# A nanobody against a phage head morphogenesis domain-containing protein

The target was a phage head morphogenesis domain-containing protein from Lactobacillus equicursoris, possibly a single domain of it. Its site was built mostly from helices and loops, with nonpolar side chains lying among charged ones.

Target sequence: MFNSKRLIRTEAAHLANQAKIDRWKAREVKYYRYVAVLDNRTSRICRSLNEKIFEVAKAQIGKNFPPMHPFCRSVASIFQLIMKIGSQNKHIRGTKEYNDVVKAAHNPDSKRYGMLPSYFTISLEEIAEIVYRESSPEKISQRFFYIDAGKKIGMYSWAKNNKFYTTSRIKVHMAKDGRYHCVPAQPKDWNGDKNG

Starting nanobody (VHH): EVQLVESGGGLVQAGGSLRLSCVASGILSSLKFAAWYRQPPGNERDWVATIYRDTTDYADSVKGRFTVSRDNAKNTLYLQMNSLEPEDTATYYCWDFLFRIWGQGTLVTVSS

Residues are numbered sequentially along each chain, without an antibody numbering scheme. All structures and outcomes were computed, so statements about binding describe the predicted quality of the interface and rest on no experiment. Each trial was made from, and compared with, the best design so far, called the parent sequence.

## The CDR2 and CDR3 contacts

Trial 1 combined Tyr52→Ser + Arg100→His. In the binder's CDR2, Tyr52 lay against target Ala128 and Glu129 and hydrogen-bonded to the latter, while Arg100 in CDR3 grazed target Ile92. The pair was predicted to be damaging, and no reliable bound arrangement emerged. Losing the ring may have uncovered the target helix, although the effects of the substitutions could not be separated.

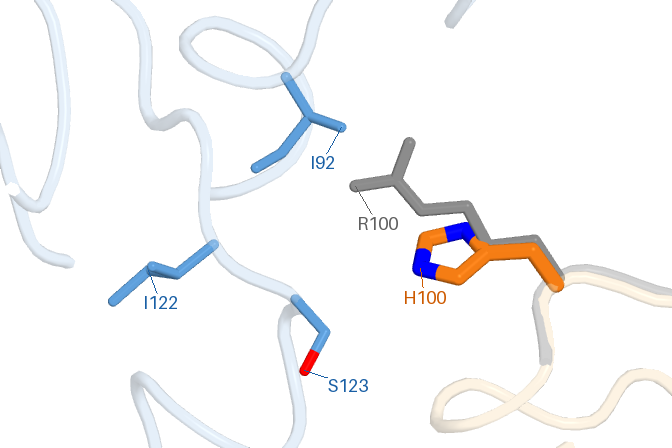
Arg100→His is overlaid on the parent pose, with the old side chain gray, the new one orange, and target Ile92, Ile122 and Ser123 blue. In every panel, a dashed line is a polar contact in that particular model; some don't hold up in repeat predictions, and the text doesn't count them.

Trial 2 made Arg53→Lys in CDR2, where the arginine formed salt bridges with target Glu28 and Glu129 and rested on Tyr132. This was predicted to be damaging, and the binder's placement became uncertain. Lysine kept the charge, so the reach or flat shape of the guanidinium group probably mattered too.

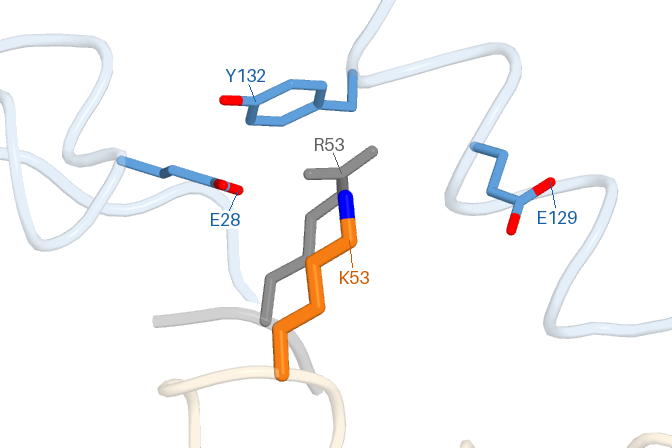
Arg53→Lys is shown with target Glu28, Glu129 and Tyr132.

In trial 3, Thr50→Ile + Thr55→Ile replaced CDR2 threonines, the first touching target Ile85 and the second Gln80 and Ile82. The prediction was that the pair would be damaging. No dependable contacts were available to show why added nonpolar bulk fared poorly beside target isoleucines, or which position was responsible.

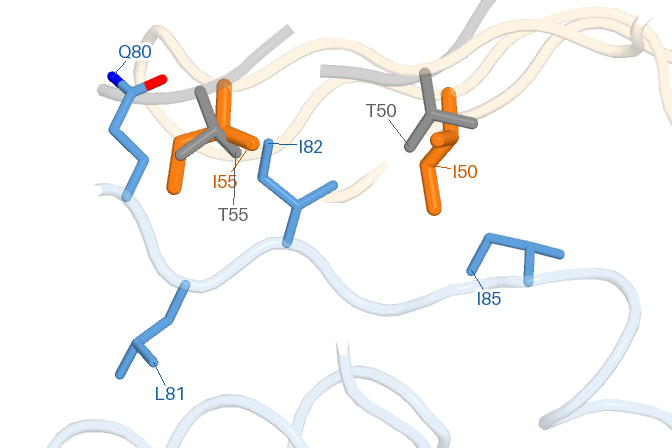
Thr50→Ile + Thr55→Ile appears with target Gln80, Leu81, Ile82 and Ile85.

Trial 4 altered CDR3 with Leu98→Pro + Arg100→Gly. The leucine leaned on target Glu125, and the arginine made only glancing contact with Ile92. The combination was predicted to be damaging and gave no well-defined complex. Proline restricts a backbone and glycine loosens it, so the loop may have changed shape as well as losing side-chain contact.

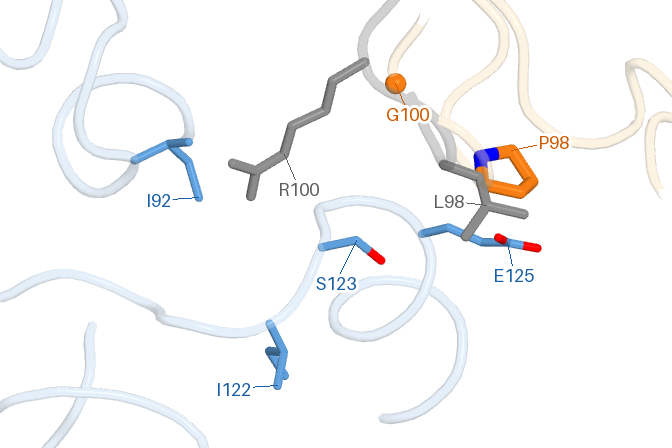
Leu98→Pro + Arg100→Gly is drawn with target Ile92, Ile122, Ser123 and Glu125.

Trial 5 introduced Asp57→Trp in CDR2, where the aspartate sat against target Ile82 and formed a salt bridge with Arg179. The substitution was predicted to be damaging. The variant could not be placed reliably, plausibly because a large neutral ring was no replacement for the ion pair.

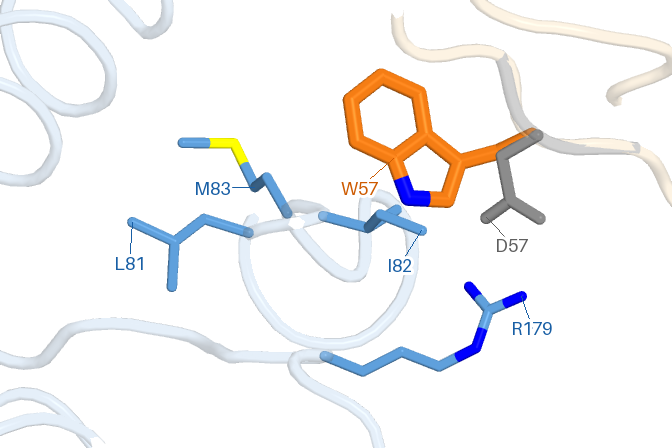
Asp57→Trp is overlaid on the parent pose near target Ile82, Met83 and Arg179.

## CDR2 around target Gln80, Glu129 and Tyr132

Trial 6 paired Tyr52→Phe + Thr55→Ile. The tyrosine covered target Ala128 and Glu129, with a hydrogen bond to the glutamate, and the threonine met Gln80 and Ile82. Together the substitutions were predicted to be strongly advantageous, and both entered the parent sequence.

Phe52 gave up the hydrogen bond but stayed on target Ala128 and Glu129 and also reached Tyr132. Ile55 kept the threonine's partners, while a contact between framework Glu44 and target Lys96 disappeared. Each substitution removed a hydroxyl group, which can be costly to bury, so better nonpolar packing was a likely explanation, though neither could be credited alone. The presence of Ile55 here also cast suspicion on Ile50 in trial 3.

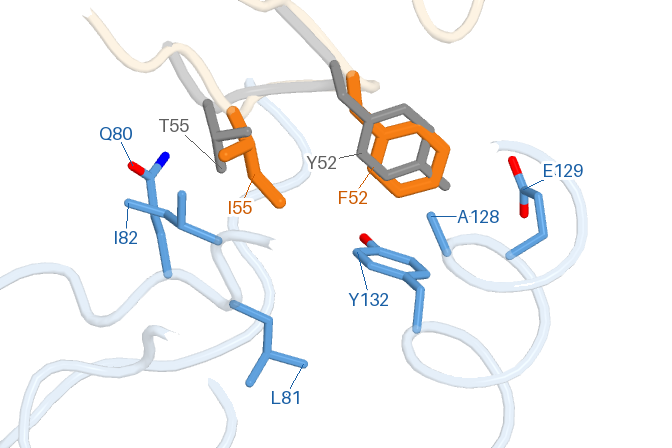
Tyr52→Phe + Thr55→Ile is shown with target Gln80, Ile82, Ala128, Glu129 and Tyr132.

Trial 7 made Arg53→Trp. In the new parent sequence, the arginine retained its salt bridge to target Glu129 and its contact with Tyr132. Tryptophan was predicted to be severely damaging and left the binding geometry unresolved. An indole could in principle stack on a tyrosine, but it offered no charge to the glutamate.

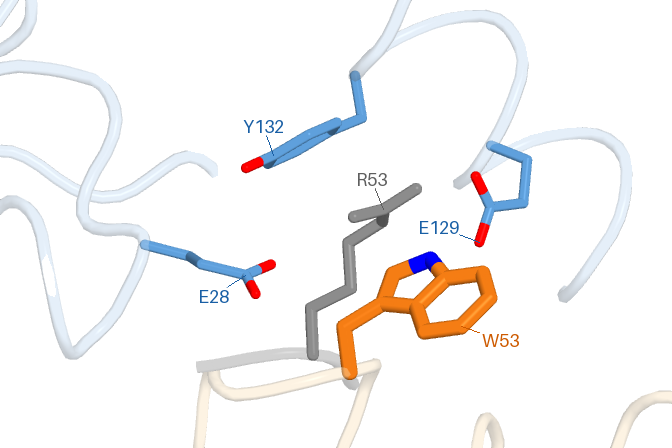
Arg53→Trp is overlaid on the parent pose beside target Glu28, Glu129 and Tyr132.

Trial 8, Arg53→Phe, put a smaller ring in place of the same arginine next to target Glu129 and Tyr132. It too was predicted to be highly damaging, with no trustworthy placement. The bulk of tryptophan was therefore unlikely to have been the whole problem, whereas both variants lacked the guanidinium group.

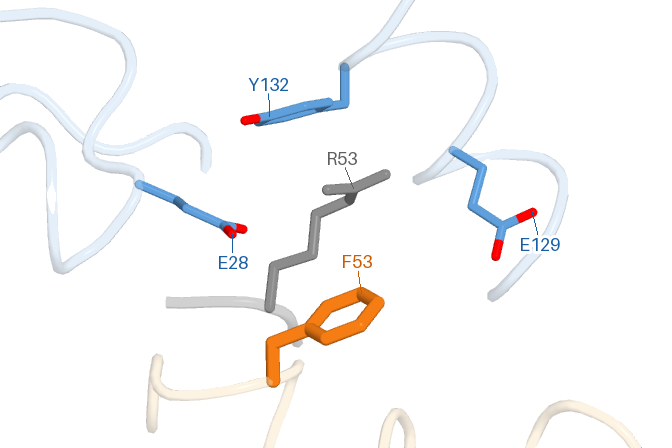
Arg53→Phe appears with target Glu28, Glu129 and Tyr132.

In trial 9, Phe52→Asn exchanged the ring lying across target Ala128, Glu129 and Tyr132 for a short amide. The change was predicted to be very damaging, and no contacts could be assigned with confidence. As with the serine in trial 1, a small polar side chain probably could not cover this stretch of helix.

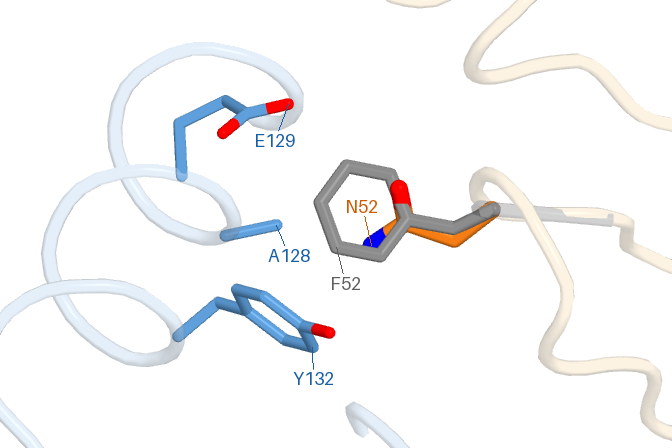
Phe52→Asn is overlaid on the parent pose with target Ala128, Glu129 and Tyr132.

Trial 10 reversed a CDR2 charge with Asp54→Arg. The aspartate hydrogen-bonded to target Gln80 through both its backbone and its side chain. The reversal was predicted to be advantageous and was carried forward. In place of those bonds, Arg54 lay along target Arg27 and Glu28 and formed a salt bridge with the glutamate. Its length and charge seemed to let it engage an acidic group that binder Arg53 no longer bridged.

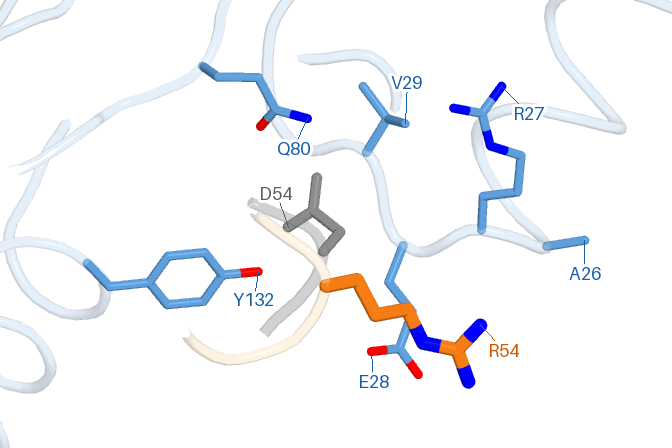
Asp54→Arg is shown with target Arg27, Glu28, Gln80 and Tyr132.

Trial 11 made Arg53→Tyr in this parent sequence, where Arg53 still paired with target Glu129 and rested on Tyr132. A strongly damaging effect was predicted, and the complex was poorly defined. Apparently neither a hydrogen-bonding ring nor the new arginine next door could take over the role of Arg53.

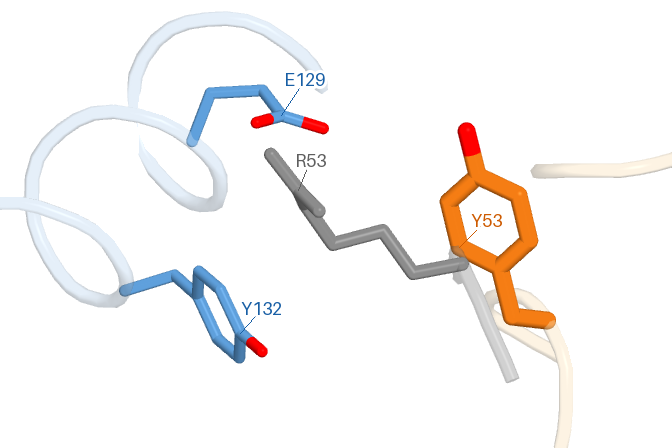
Arg53→Tyr is drawn with target Glu129 and Tyr132.

## Across the site, from target Arg179 to Glu125

Trial 12 combined Asp57→Tyr + Arg100→Lys. The aspartate touched target Ile82 and paired with Arg179, and the arginine by now hydrogen-bonded to the backbone of target Arg93. The pair was predicted to be severely damaging and yielded no reliable arrangement. Tyrosine removed the negative charge and lysine may have failed to reproduce the hydrogen bond, so either could have contributed.

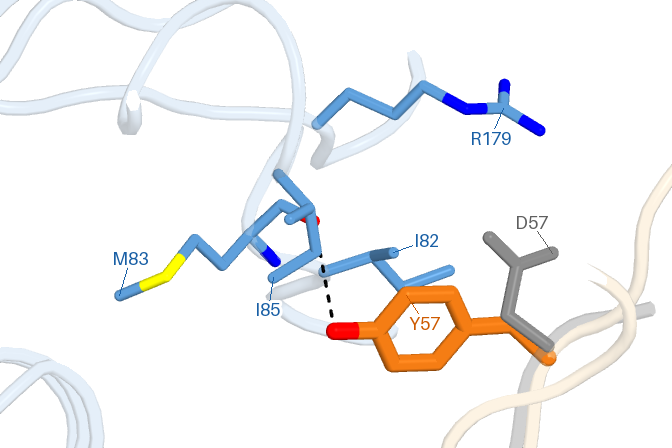
Asp57→Tyr appears with target Ile82, Met83, Ile85 and Arg179.

In trial 13, Thr56→Leu + Phe97→Met changed a CDR2 residue that brushed target Ile82 and a CDR3 ring seated on Ile85 and Leu124. This was predicted to be highly damaging, and the binder's position was left in doubt. The ring's firmer contact made its exchange for a flexible chain the likelier cause, but it was never tested alone.

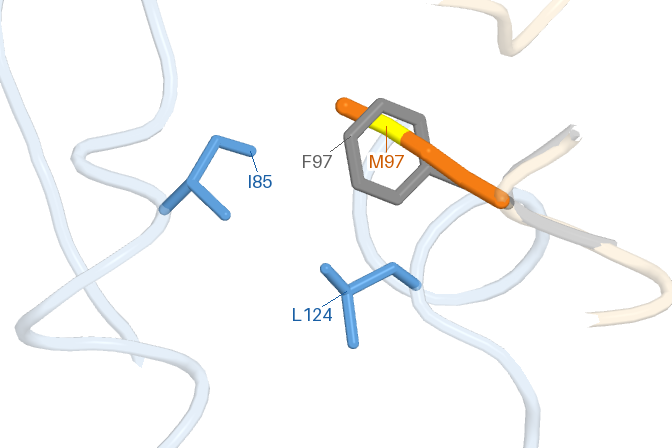
Phe97→Met is overlaid on the parent pose with target Ile85 and Leu124.

Trial 14 introduced Phe52→Arg + Ile55→Phe. Phe52 covered target Ala128, Glu129 and Tyr132, while Ile55 at this stage met Gln80 and Tyr132. The combination was predicted to be very damaging, with no settled binding geometry. Despite the nearby glutamate, a charge may have suited the packing role of position 52 poorly, or a ring at 55 may have crowded its surroundings.

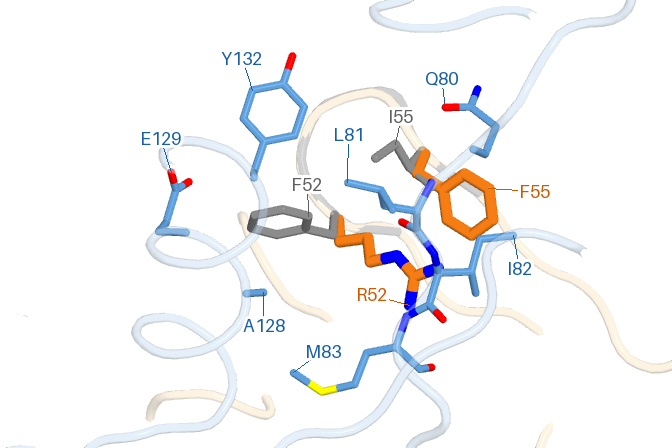
Phe52→Arg + Ile55→Phe is overlaid on the parent pose near target Gln80, Ile82, Ala128, Glu129 and Tyr132.

Trial 15 made the single substitution Arg100→Leu at the CDR3 residue hydrogen-bonded to the backbone of target Arg93. Leucine was predicted to be strongly damaging. It made no persistent contact with the target, presumably because it was shorter and its side chain could not donate a hydrogen bond to that loop.

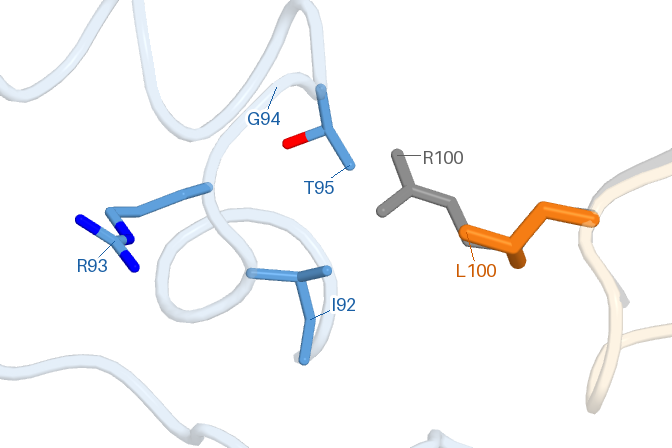
Arg100→Leu is shown with target Ile92, Arg93, Gly94 and Thr95.

Trial 16 joined Arg53→Ile + Ile55→Val. The arginine bridged to target Glu129, the isoleucine touched Gln80, and both lay against Tyr132. The pair was predicted to be severely damaging and could not be positioned reliably. Given the earlier variants at 53, losing the arginine could have sufficed, which left the effect of valine unknown.

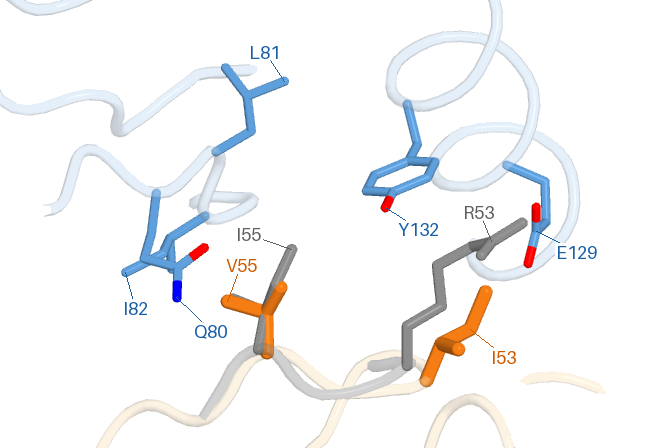
Arg53→Ile + Ile55→Val is overlaid on the parent pose with target Gln80, Ile82, Glu129 and Tyr132.

Trial 17 made Asp57→Tyr alone, replacing the partner of target Ile82 and Arg179. By itself it was predicted to be highly damaging. Tyr57 still touched target Ile82 and gained a hydrogen bond to the backbone of Met83, but the salt bridge was gone. Together with the tryptophan of trial 5, this suggested that the ion pair was worth more than the contacts an aromatic side chain could offer.

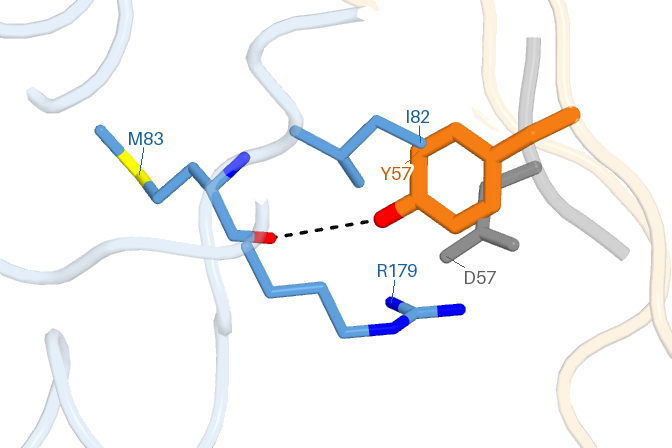
Asp57→Tyr is drawn with target Ile82, Met83 and Arg179.

Trial 18 made Leu98→Arg in CDR3, where the leucine leaned on target Glu125. The substitution was predicted to be advantageous and was kept. Arg98 lay against the same glutamate without forming a salt bridge, so the contacts alone did not explain the gain. A positive charge may have suited this acidic spot, where binder Asp96 also came close to target Glu125.

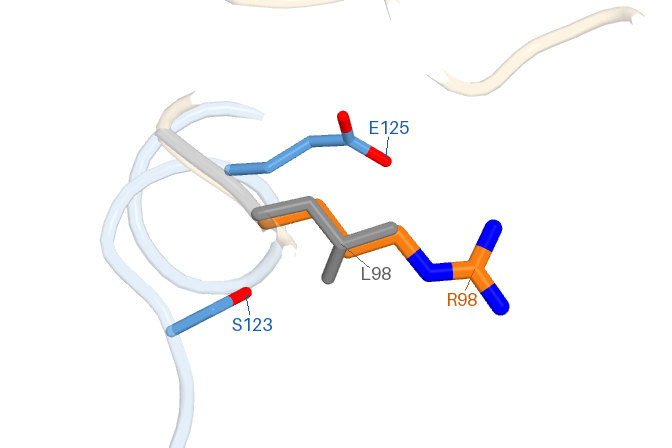
Leu98→Arg appears with target Ser123 and Glu125.

## The interface as a whole

The best design came from trial 18 and carried Tyr52→Phe + Asp54→Arg + Thr55→Ile + Leu98→Arg. Relative to the starting nanobody, this set was predicted to be strongly advantageous, and its interface was modelled with confidence.

Final sequence: EVQLVESGGGLVQAGGSLRLSCVASGILSSLKFAAWYRQPPGNERDWVATIFRRITDYADSVKGRFTVSRDNAKNTLYLQMNSLEPEDTATYYCWDFRFRIWGQGTLVTVSS

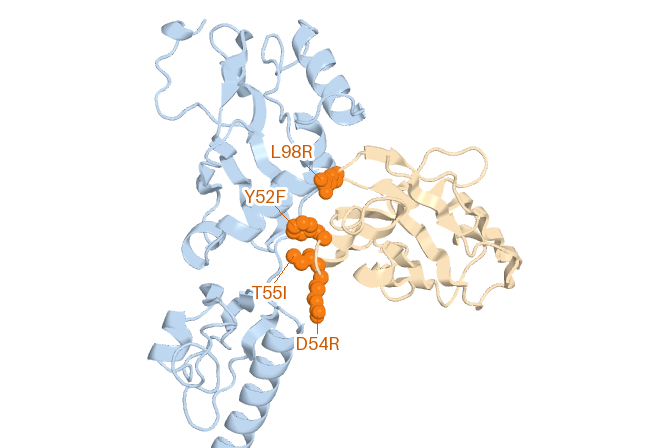
The whole complex is shown with the target pale blue, the binder pale orange, and the side chains that differ from the start as orange spheres.

The predictions favored a binder with a nonpolar core. Phe33 in CDR1, which was never varied, covered target Met83, Ile85, Leu124, Glu125 and Ala128, and Phe97 shared Ile85 and Leu124. Phenylalanine at 52 and isoleucine at 55, favored as a pair, extended the packing over target Ala128, Tyr132 and Ile82.

Around that core, the predictions favored specific charged side chains: Arg53 for target Glu129 and Tyr132, Arg54 for target Glu28, Asp57 for target Arg179, Arg98 beside target Glu125, and Arg100 for the backbone of target Arg93. Binder Lys32, also never varied, added a salt bridge to target Glu129.

The predictions argued against replacing Arg53, even with lysine, and against a small polar residue at 52, an aromatic ring at 57 or leucine at 100. Ile50, Leu56, Met97 and Pro98 were among the residues disfavored only in combinations, so the case against each was weaker. Overall, the modelled site favored nonpolar side chains where the binder packed, arginines toward its glutamates, and an aspartate facing its Arg179.